# Tuning a nanobody against a nucleotidyltransferase domain

The target is a polymerase beta nucleotidyltransferase domain-containing protein from an unclassified Spirochaetota bacterium, and the sequence may cover just one domain.

Target sequence: MITKNEIKQKLREHSPLLKQYHVRRIGIFGSFVNGMQNEKSDIDLLVDFSDTITLFDYVHLADSITSFMNKNVDLIDVDGIRPVIKDHILNEVEWIEGL

Starting nanobody: QVQLQESGGGLVQAGGSLTLSCAVSGLTVSTHAMGWFRQAPGKEREFVAAIARLLGATYYTDSVKGRFTISRDNAKNTVFLQMNSLKPEDTAVYYCAANPGGNVALVIKGSPDNYWGQGTQVTVSS

Predicted starting complex, target first:
């Protein structure tokens, strides 16, 4: 079963891809942060973009991350989060350092 | 068995509003990515809106941003599309979609593994 640290390492290894898609920062939240993951759990990622990207590019990015993780990834755009919960979520996410 | 049943379509004048509903059975709307697509005569089905299972994050095609709102009612296991400021070019059959894996990107791209409803006709007259 993939670990939180392995997820972080794979994201750092693919930093050029993330930068190609204007990712300013990406973080882990959900079951992999609180240790409640099982082998069927999706990897929950929160992404913050430095520039506008198309829905096509967004889908391509999600597919690319799924490919190098070899596990389903649920990629959530920070700007799509309802404002009422946004600050709470941003305080809980583990942002990836060294991108 | 998963079933998606759209309702709420009809004829409306330009500038008007409609609310589409998608009643879902066989899966839980709060734990799956849900979306709406539309297909005008002679055109390919196109993405309209999606709501992720996580955090209620929403996504819209550019032509409907600011006019359409996707939402869900978990107690009723129902997804909605509120359509405001309707234009003749919004005329289409609207389809509800669900991804069994819960991944919103798969809904957005129209994955062949999505479940689809029967569609509801929306006609916007000038």
């Amino acid at each position: 079963m993939i670990t939180k640290n392995e997820i972080k390492q794979k994201l750092r290894e693919h930093s050029p891809l993330l930068k190609q898609y204007h990712v300013r920062r990406i973080g882990i939240f959900g079951s992999f942060v609180n240790g409640m993951q099982n082998e069927k759990s999706d990897i929950d990622l929160l992404v913050d973009f430095s520039d506008t990207i198309t829905l096509f590019d967004y889908v391509h990015l999600a597919d690319s991350i799924t490919s190098f993780m070899n596990k389903n990834v649920d990629l959530i755009d920070v700007d799509g989060i309802r404002p009422v919960i946004k600050d709470h979520i941003l305080n809980e996410v583990e942002w990836i350092e060294g991108l | 068995q998963v079933q998606l049943q759209e309702s709420g379509g009809g004829l409306v004048q330009a500038g008007g509003s409609l609310t589409l509903s998608c009643a879902v059975s066989g899966l839980t709307v709060s734990t799956h990515a849900m979306g709406w697509f539309r297909q005008a005569p002679g055109k390919e089905r196109e993405f309209v809106a999606a709501i992720a299972r996580l955090l209620g994050a929403t996504y819209y095609t550019d032509s409907v941003k600011g006019r359409f709102t996707i939402s869900r009612d978990n107690a009723k296991n129902t997804v909605f599309l509120q359509m405001n400021s309707l234009k003749p070019e919004d005329t289409a059959v609207y389809y509800c979609a669900a991804n069994p894996g819960g991944n919103v990107a798969l809904v957005i791209k129209g994955s062949p593994d999505n479940y689809w409803g029967q569609g509801t006709q929306v006609t916007v007259s000038s």

The target's site spans strands (D44, L46, V73 to I76), loops (F29, D42, I81) and helices (including L55, Y58, V59, D63, G80, I85 and I89). Numbering is sequential along each chain, without antibody conventions.

Every structure and binding effect described here is computed, not measured. All mutations are in the nanobody, and each variant is built on and compared with the incumbent, the best design so far.

## Around the target's strands

Problem: What does A52V do in CDR2?

Solution: Predicted affinity falls. Binder A52 only grazes target I76, and with valine no reliable pose emerges. A branched side chain may crowd this spot. The starting design remains the incumbent.

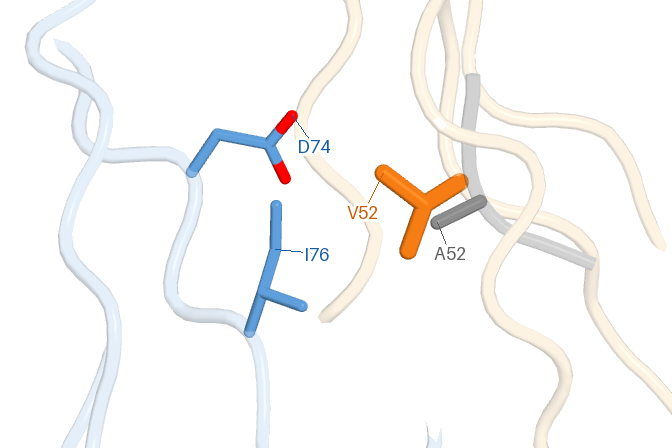
A52V near target D74 and I76, with the old side chain gray, the new one orange and target residues blue. These views use one predicted model apiece and draw its polar contacts as dashes; the discussion ignores those that don't recur across predictions.

Problem: How does R53I in CDR2 fare together with A105E in CDR3?

Solution: The modelled interaction gets much weaker, and the pair is dropped. Binder R53 forms salt bridges with target D42, D44 and D74, which isoleucine cannot do. Binder A105 lightly touches target V59 and A62, nonpolar company for a glutamate. With no dependable pose, either mutation could be responsible.

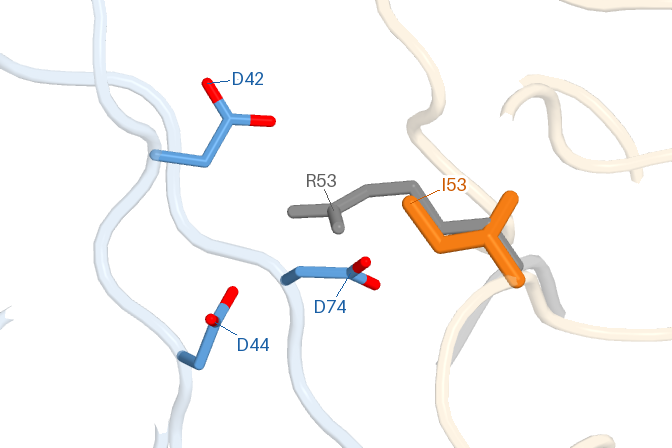
R53I with target D42, D44 and D74, the variant laid onto the earlier design's pose.

Problem: What happens with R53E alone?

Solution: This mutation is predicted to be harmful and is discarded. It puts a negative charge where arginine pairs with the target's aspartates. The pose becomes uncertain, plausibly because those salt bridges are lost.

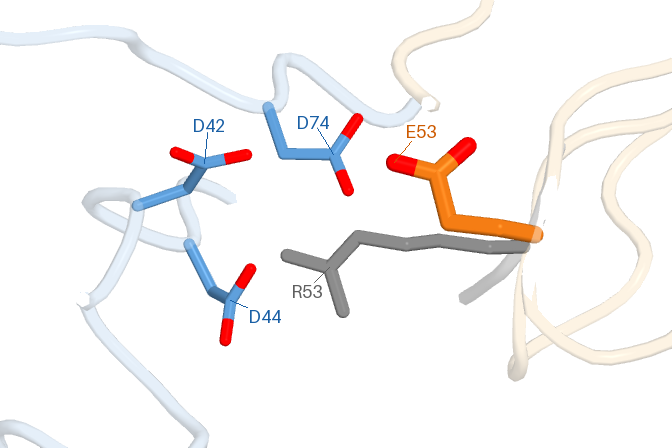
R53E with target D42, D44 and D74.

Problem: What is the effect of V104D in CDR3?

Solution: Predicted affinity falls sharply, so valine stays. Binder V104 brushes target D74 and L75, whereas the variant cannot be placed with confidence. The new carboxylate may be repelled by D74 or poorly solvated beside L75.

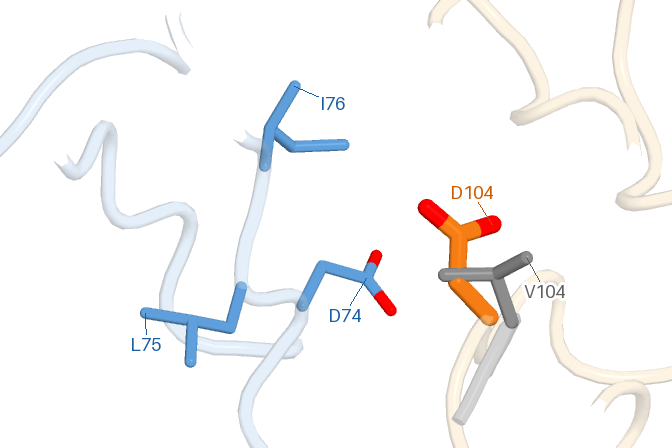
V104D with target D74, L75 and I76.

## The tip of CDR2

Problem: What follows from L55F in CDR2?

Solution: The modelled interaction gets stronger, and this variant becomes the incumbent. Binder L55 rests against target F29, I81, I85 and I89. Phenylalanine keeps F29, I81 and I89 but gives up I85, while binder L54 loses contact with target D74. The contacts alone do not explain the gain, though a broad aromatic ring may fill this hydrophobic patch better.

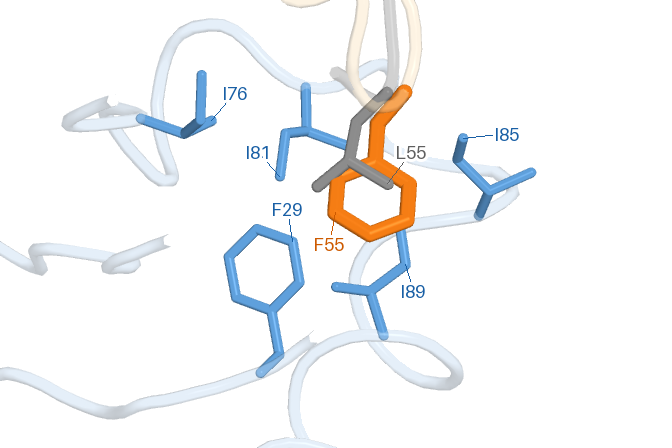
L55F among target F29, I76, I81, I85 and I89.

Problem: What does G56L do at the next position?

Solution: It is predicted to be harmless, with no clear gain. Both glycine and leucine only skim target G80, so the added bulk seems to find little to grip. Binder V104 picks up a backbone hydrogen bond to target D74, but the incumbent stands.

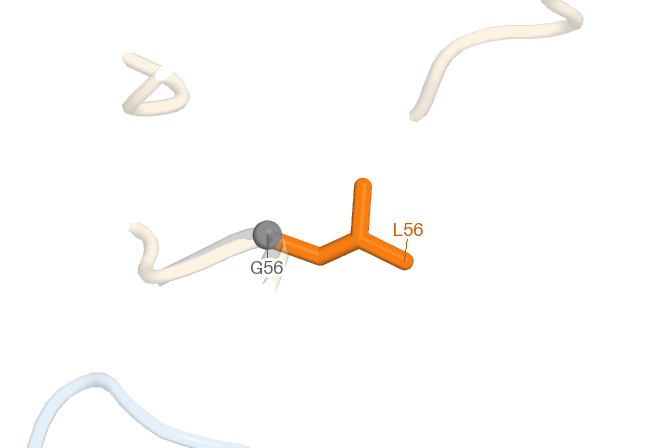
G56L, with no target residue close enough to be drawn.

Problem: How does F55N compare with the incumbent?

Solution: Predicted affinity drops steeply, and phenylalanine is kept. Its ring lies against target F29, I81 and I89, while asparagine yields no trustworthy pose. A small polar amide is probably a poor match for these hydrocarbon side chains.

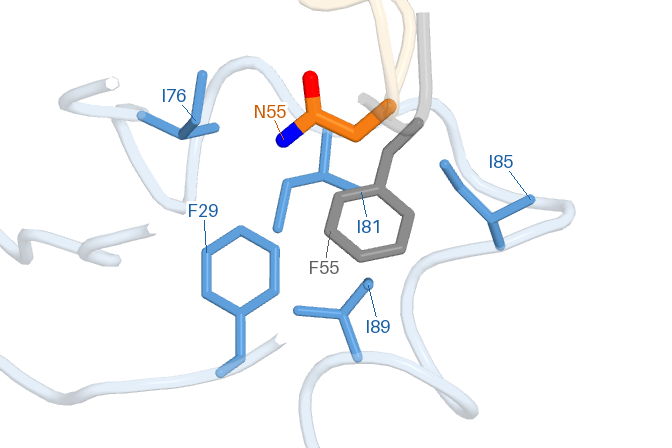
F55N among target F29, I76, I81, I85 and I89.

## Flanking positions in CDR2 and CDR3

Problem: What comes of combining G102D and I108V in CDR3?

Solution: The pair is predicted to be very harmful and is set aside. Binder G102 sits at the edge of target D74, and binder I108 leans on target Y58 and V59. The variant has no convincing pose. Charge repulsion at 102 or reduced packing at 108 could each contribute.

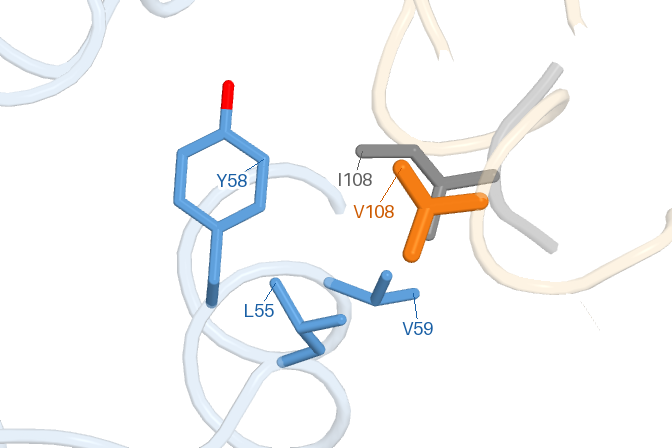
I108V with target L55, Y58 and V59.

Problem: What does L54D do in CDR2?

Solution: The modelled interaction becomes far weaker, so leucine remains. Binder L54 nestles against target F29, D44 and I76, and aspartate leaves the pose unresolved. It likely sacrifices nonpolar packing while bringing a like charge up to D44.

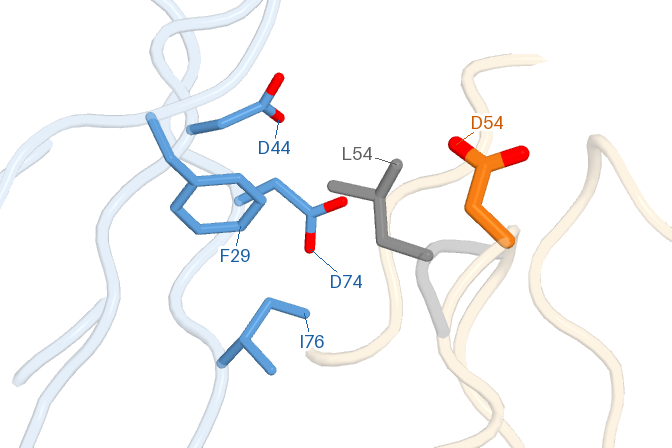
L54D with target F29, D44, D74 and I76.

Problem: How does N103V in CDR3 fare?

Solution: Predicted affinity falls a long way, and the incumbent holds. Binder N103 hydrogen-bonds to the backbone of target V73. A valine side chain cannot make that bond, which may be why no reliable pose is found.

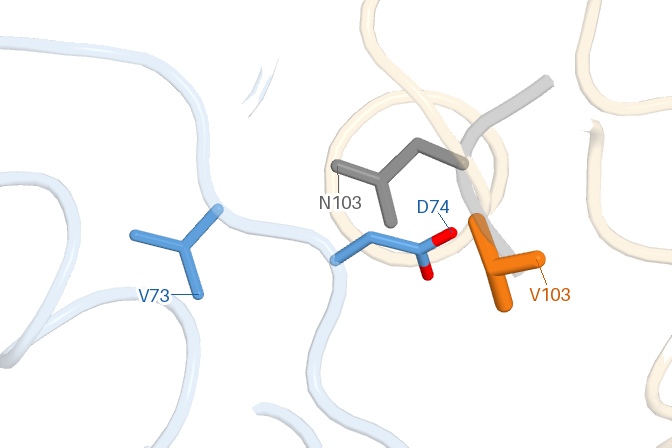
N103V with target V73 and D74.

Problem: What is the effect of A52T in CDR2?

Solution: It is predicted to be strongly harmful and is not kept. Alanine's light touch on target I76 gives way to an uncertain pose. Threonine and valine both branch at the beta carbon, so their results together suggest a shortage of room.

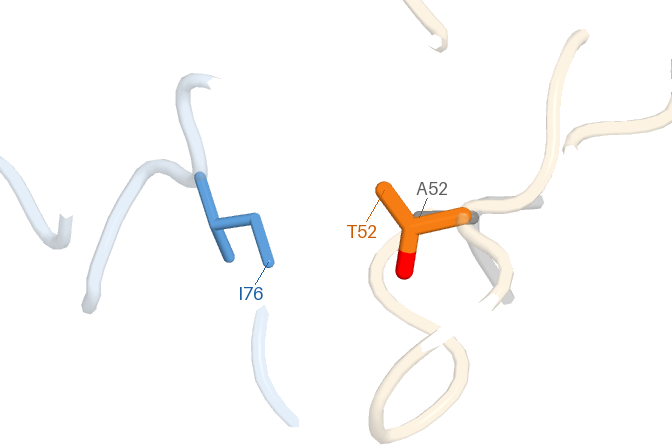
A52T beside target I76.

## The helix bearing target Y58

Problem: What happens with Y59L in CDR2?

Solution: Predicted affinity rises, giving a new incumbent. Binder Y59 contacts target L55, Y58 and D77, with hydrogen bonds to Y58 and the D77 backbone. Leucine retains only the packing on L55 and Y58, while binder N103 gains contact with target D74. The hydrogen bonds appear dispensable, and a smaller nonpolar side chain may sit more comfortably against the helix.

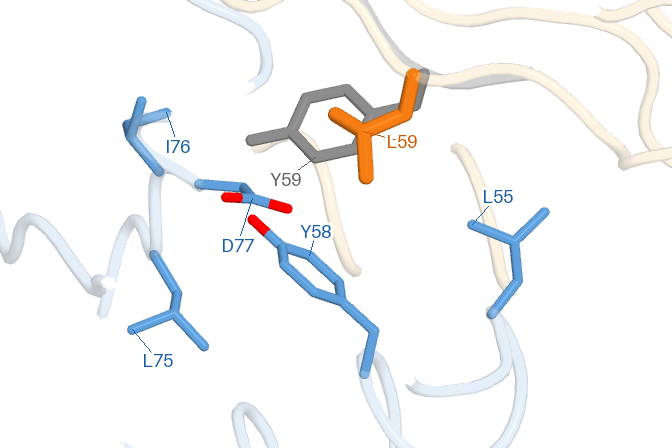
Y59L with target L55, Y58, L75, I76 and D77.

Problem: What do L59M in CDR2 and G102S in CDR3 do together?

Solution: They are predicted to be helpful, and both are carried forward. Methionine keeps leucine's contact with target Y58 but loses target L55. Serine, like glycine, only grazes target D74, and binder N103 no longer presses against that residue. These contacts do not account for the gain, and neither mutation can be credited alone.

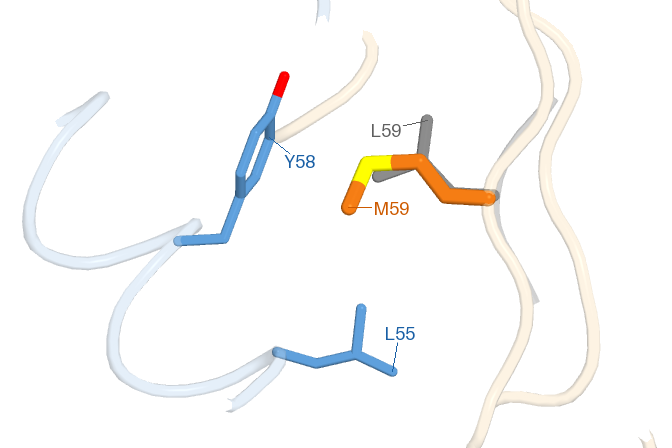
L59M with target L55 and Y58.

Problem: What results from N103L with I108L in CDR3?

Solution: The modelled interaction weakens greatly, and neither is adopted. Leucine at 103 cannot reproduce asparagine's hydrogen bond to the target V73 backbone, and leucine at 108 reshapes the side chain resting on target Y58 and V59. No firm pose results. This echoes N103V, but the share due to I108L is unknown.

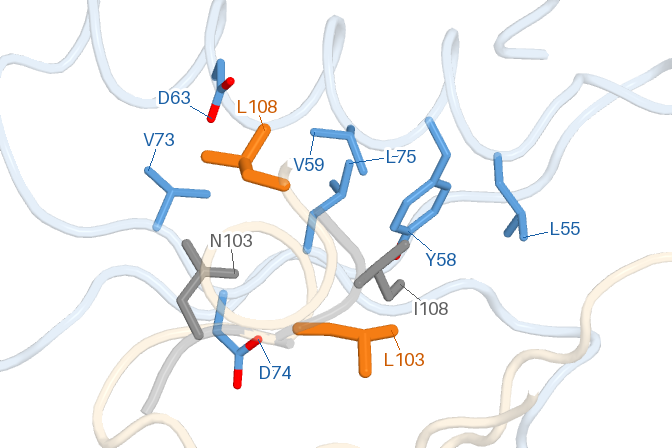
I108L and N103L with target Y58, V59, V73 and D74, the variant laid onto the earlier design's pose.

## The CDR2 loop from 53 to 59

Problem: How does R53L compare with the incumbent?

Solution: Predicted affinity falls heavily, so arginine stays. In this incumbent, binder R53 forms salt bridges with target D44 and D74. Leucine cannot, and its pose is unreliable. Since both neutral and acidic replacements lose, the positive charge is probably what matters.

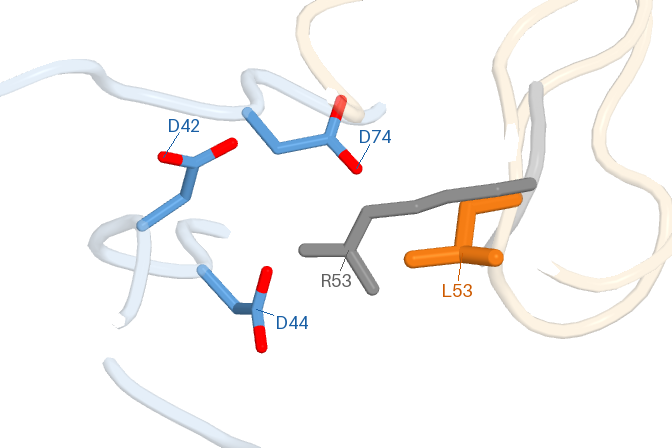
R53L with target D42, D44 and D74.

Problem: What does F55G do alongside M59Y?

Solution: The combination is predicted to be severely harmful and is rejected. Binder F55 now touches target L46 as well as F29, I81 and I89, and glycine removes the whole side chain. Tyrosine replaces the methionine lying on target Y58. No credible pose remains. The missing ring is the likelier cause, since earlier designs dock with Y59, but this variant cannot separate the effects.

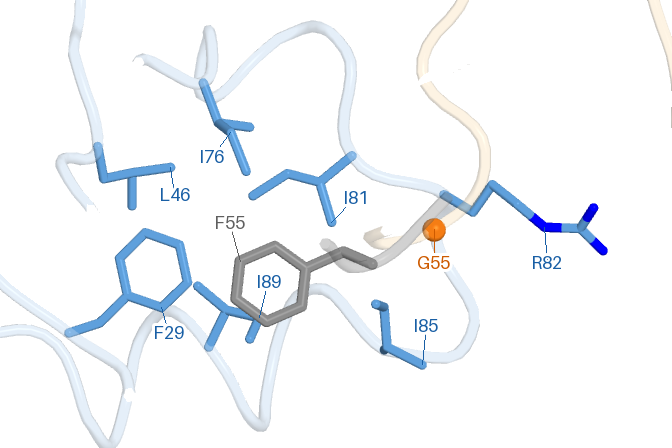
F55G with target F29, L46, I76, I81, I85 and I89.

Problem: What is the effect of L54F with A57G?

Solution: The modelled interaction gets much weaker, leaving the incumbent in place. Binder L54 fits against target D44 and I76, and binder A57 against target G80. The variant's placement is uncertain. Phenylalanine might be too bulky, or glycine might cost packing and loosen the loop.

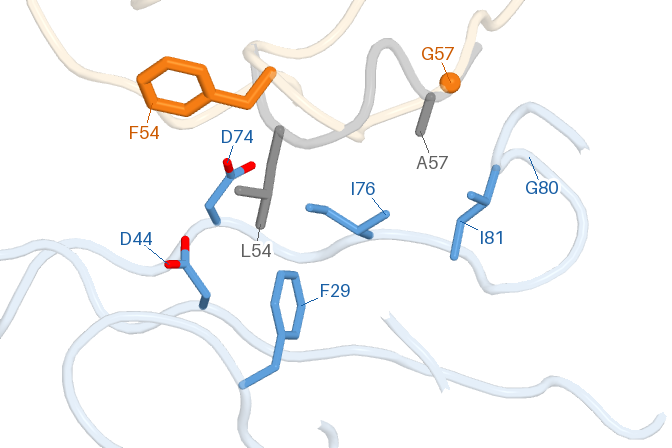
L54F and A57G with target F29, D44, I76, G80 and I81.

Problem: How does F55Y in CDR2 fare with V104G in CDR3?

Solution: Predicted affinity plunges, and both mutations are dropped. Tyrosine brings a hydroxyl to the ring that contacts target F29, L46, I81 and I89. Binder V104 has a backbone hydrogen bond to target D74 in this incumbent. Glycine could make it too, but adds flexibility. Without a dependable pose, neither a buried hydroxyl nor a looser CDR3 can be singled out.

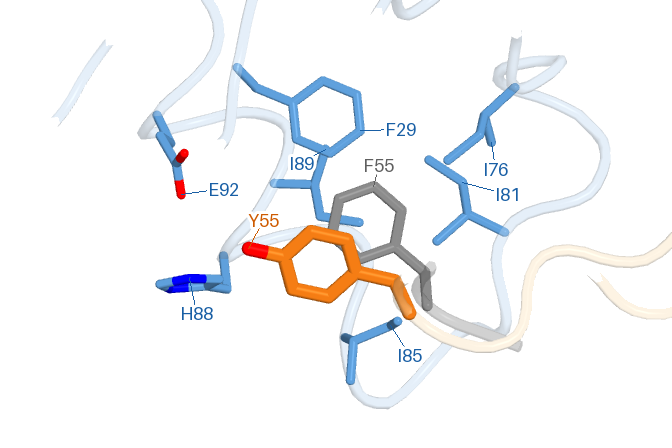
F55Y with target F29, I76, I81, I85 and I89.

## CDR3 near target D63

Problem: What does K109R do in CDR3?

Solution: Predicted affinity is about unchanged, and lysine is retained. Either residue lies along target V59 and forms a salt bridge with target D63. A long, positively charged side chain seems sufficient here.

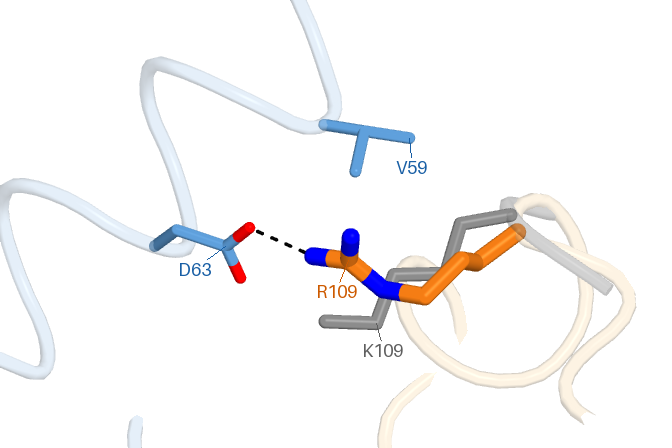
K109R with target V59 and D63.

## What this target wants from a binder

The best design carries L55F, Y59M and G102S. Its predicted binding is far better than the start's, and its interface is modelled with confidence.

Final nanobody: QVQLQESGGGLVQAGGSLTLSCAVSGLTVSTHAMGWFRQAPGKEREFVAAIARLFGATMYTDSVKGRFTISRDNAKNTVFLQMNSLKPEDTAVYYCAANPGSNVALVIKGSPDNYWGQGTQVTVSS

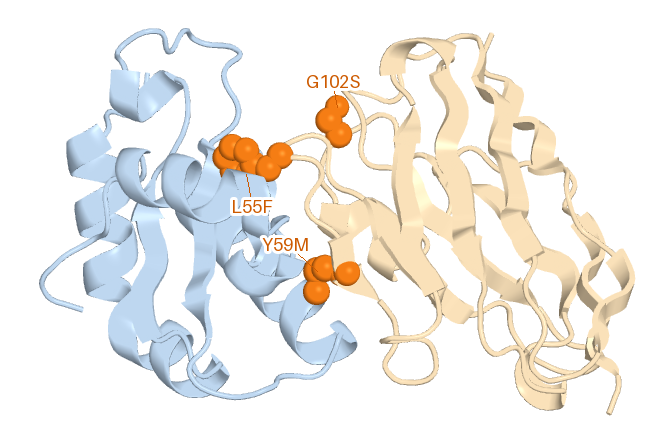
The final complex, with the target pale blue, the binder pale orange and side chains that differ from the start as orange spheres.

The predictions favor a CDR2 that pairs positive charge with hydrophobic packing. Binder R53 meets target D44 and D74, L54 lies against target D44 and I76, and phenylalanine at 55 covers target F29, L46, I81 and I89. Binder A57 and the T58 backbone hold target G80, although neither is tested alone.

Along the target's helix, the predictions prefer leucine to tyrosine at binder position 59, and methionine does better still when accompanied by S102. Binder I108 rests on target Y58 and V59, and framework F47 on target L55. Lysine or arginine serves at 109, opposite target D63. At the strand edge, the models favor N103 for its hydrogen bond to the target V73 backbone, with V104 beside target D74.

The predictions argue against acidic residues at binder positions 53, 54 and 104, branched ones at 52, a small polar one at 55, and nonpolar replacements for R53 or N103.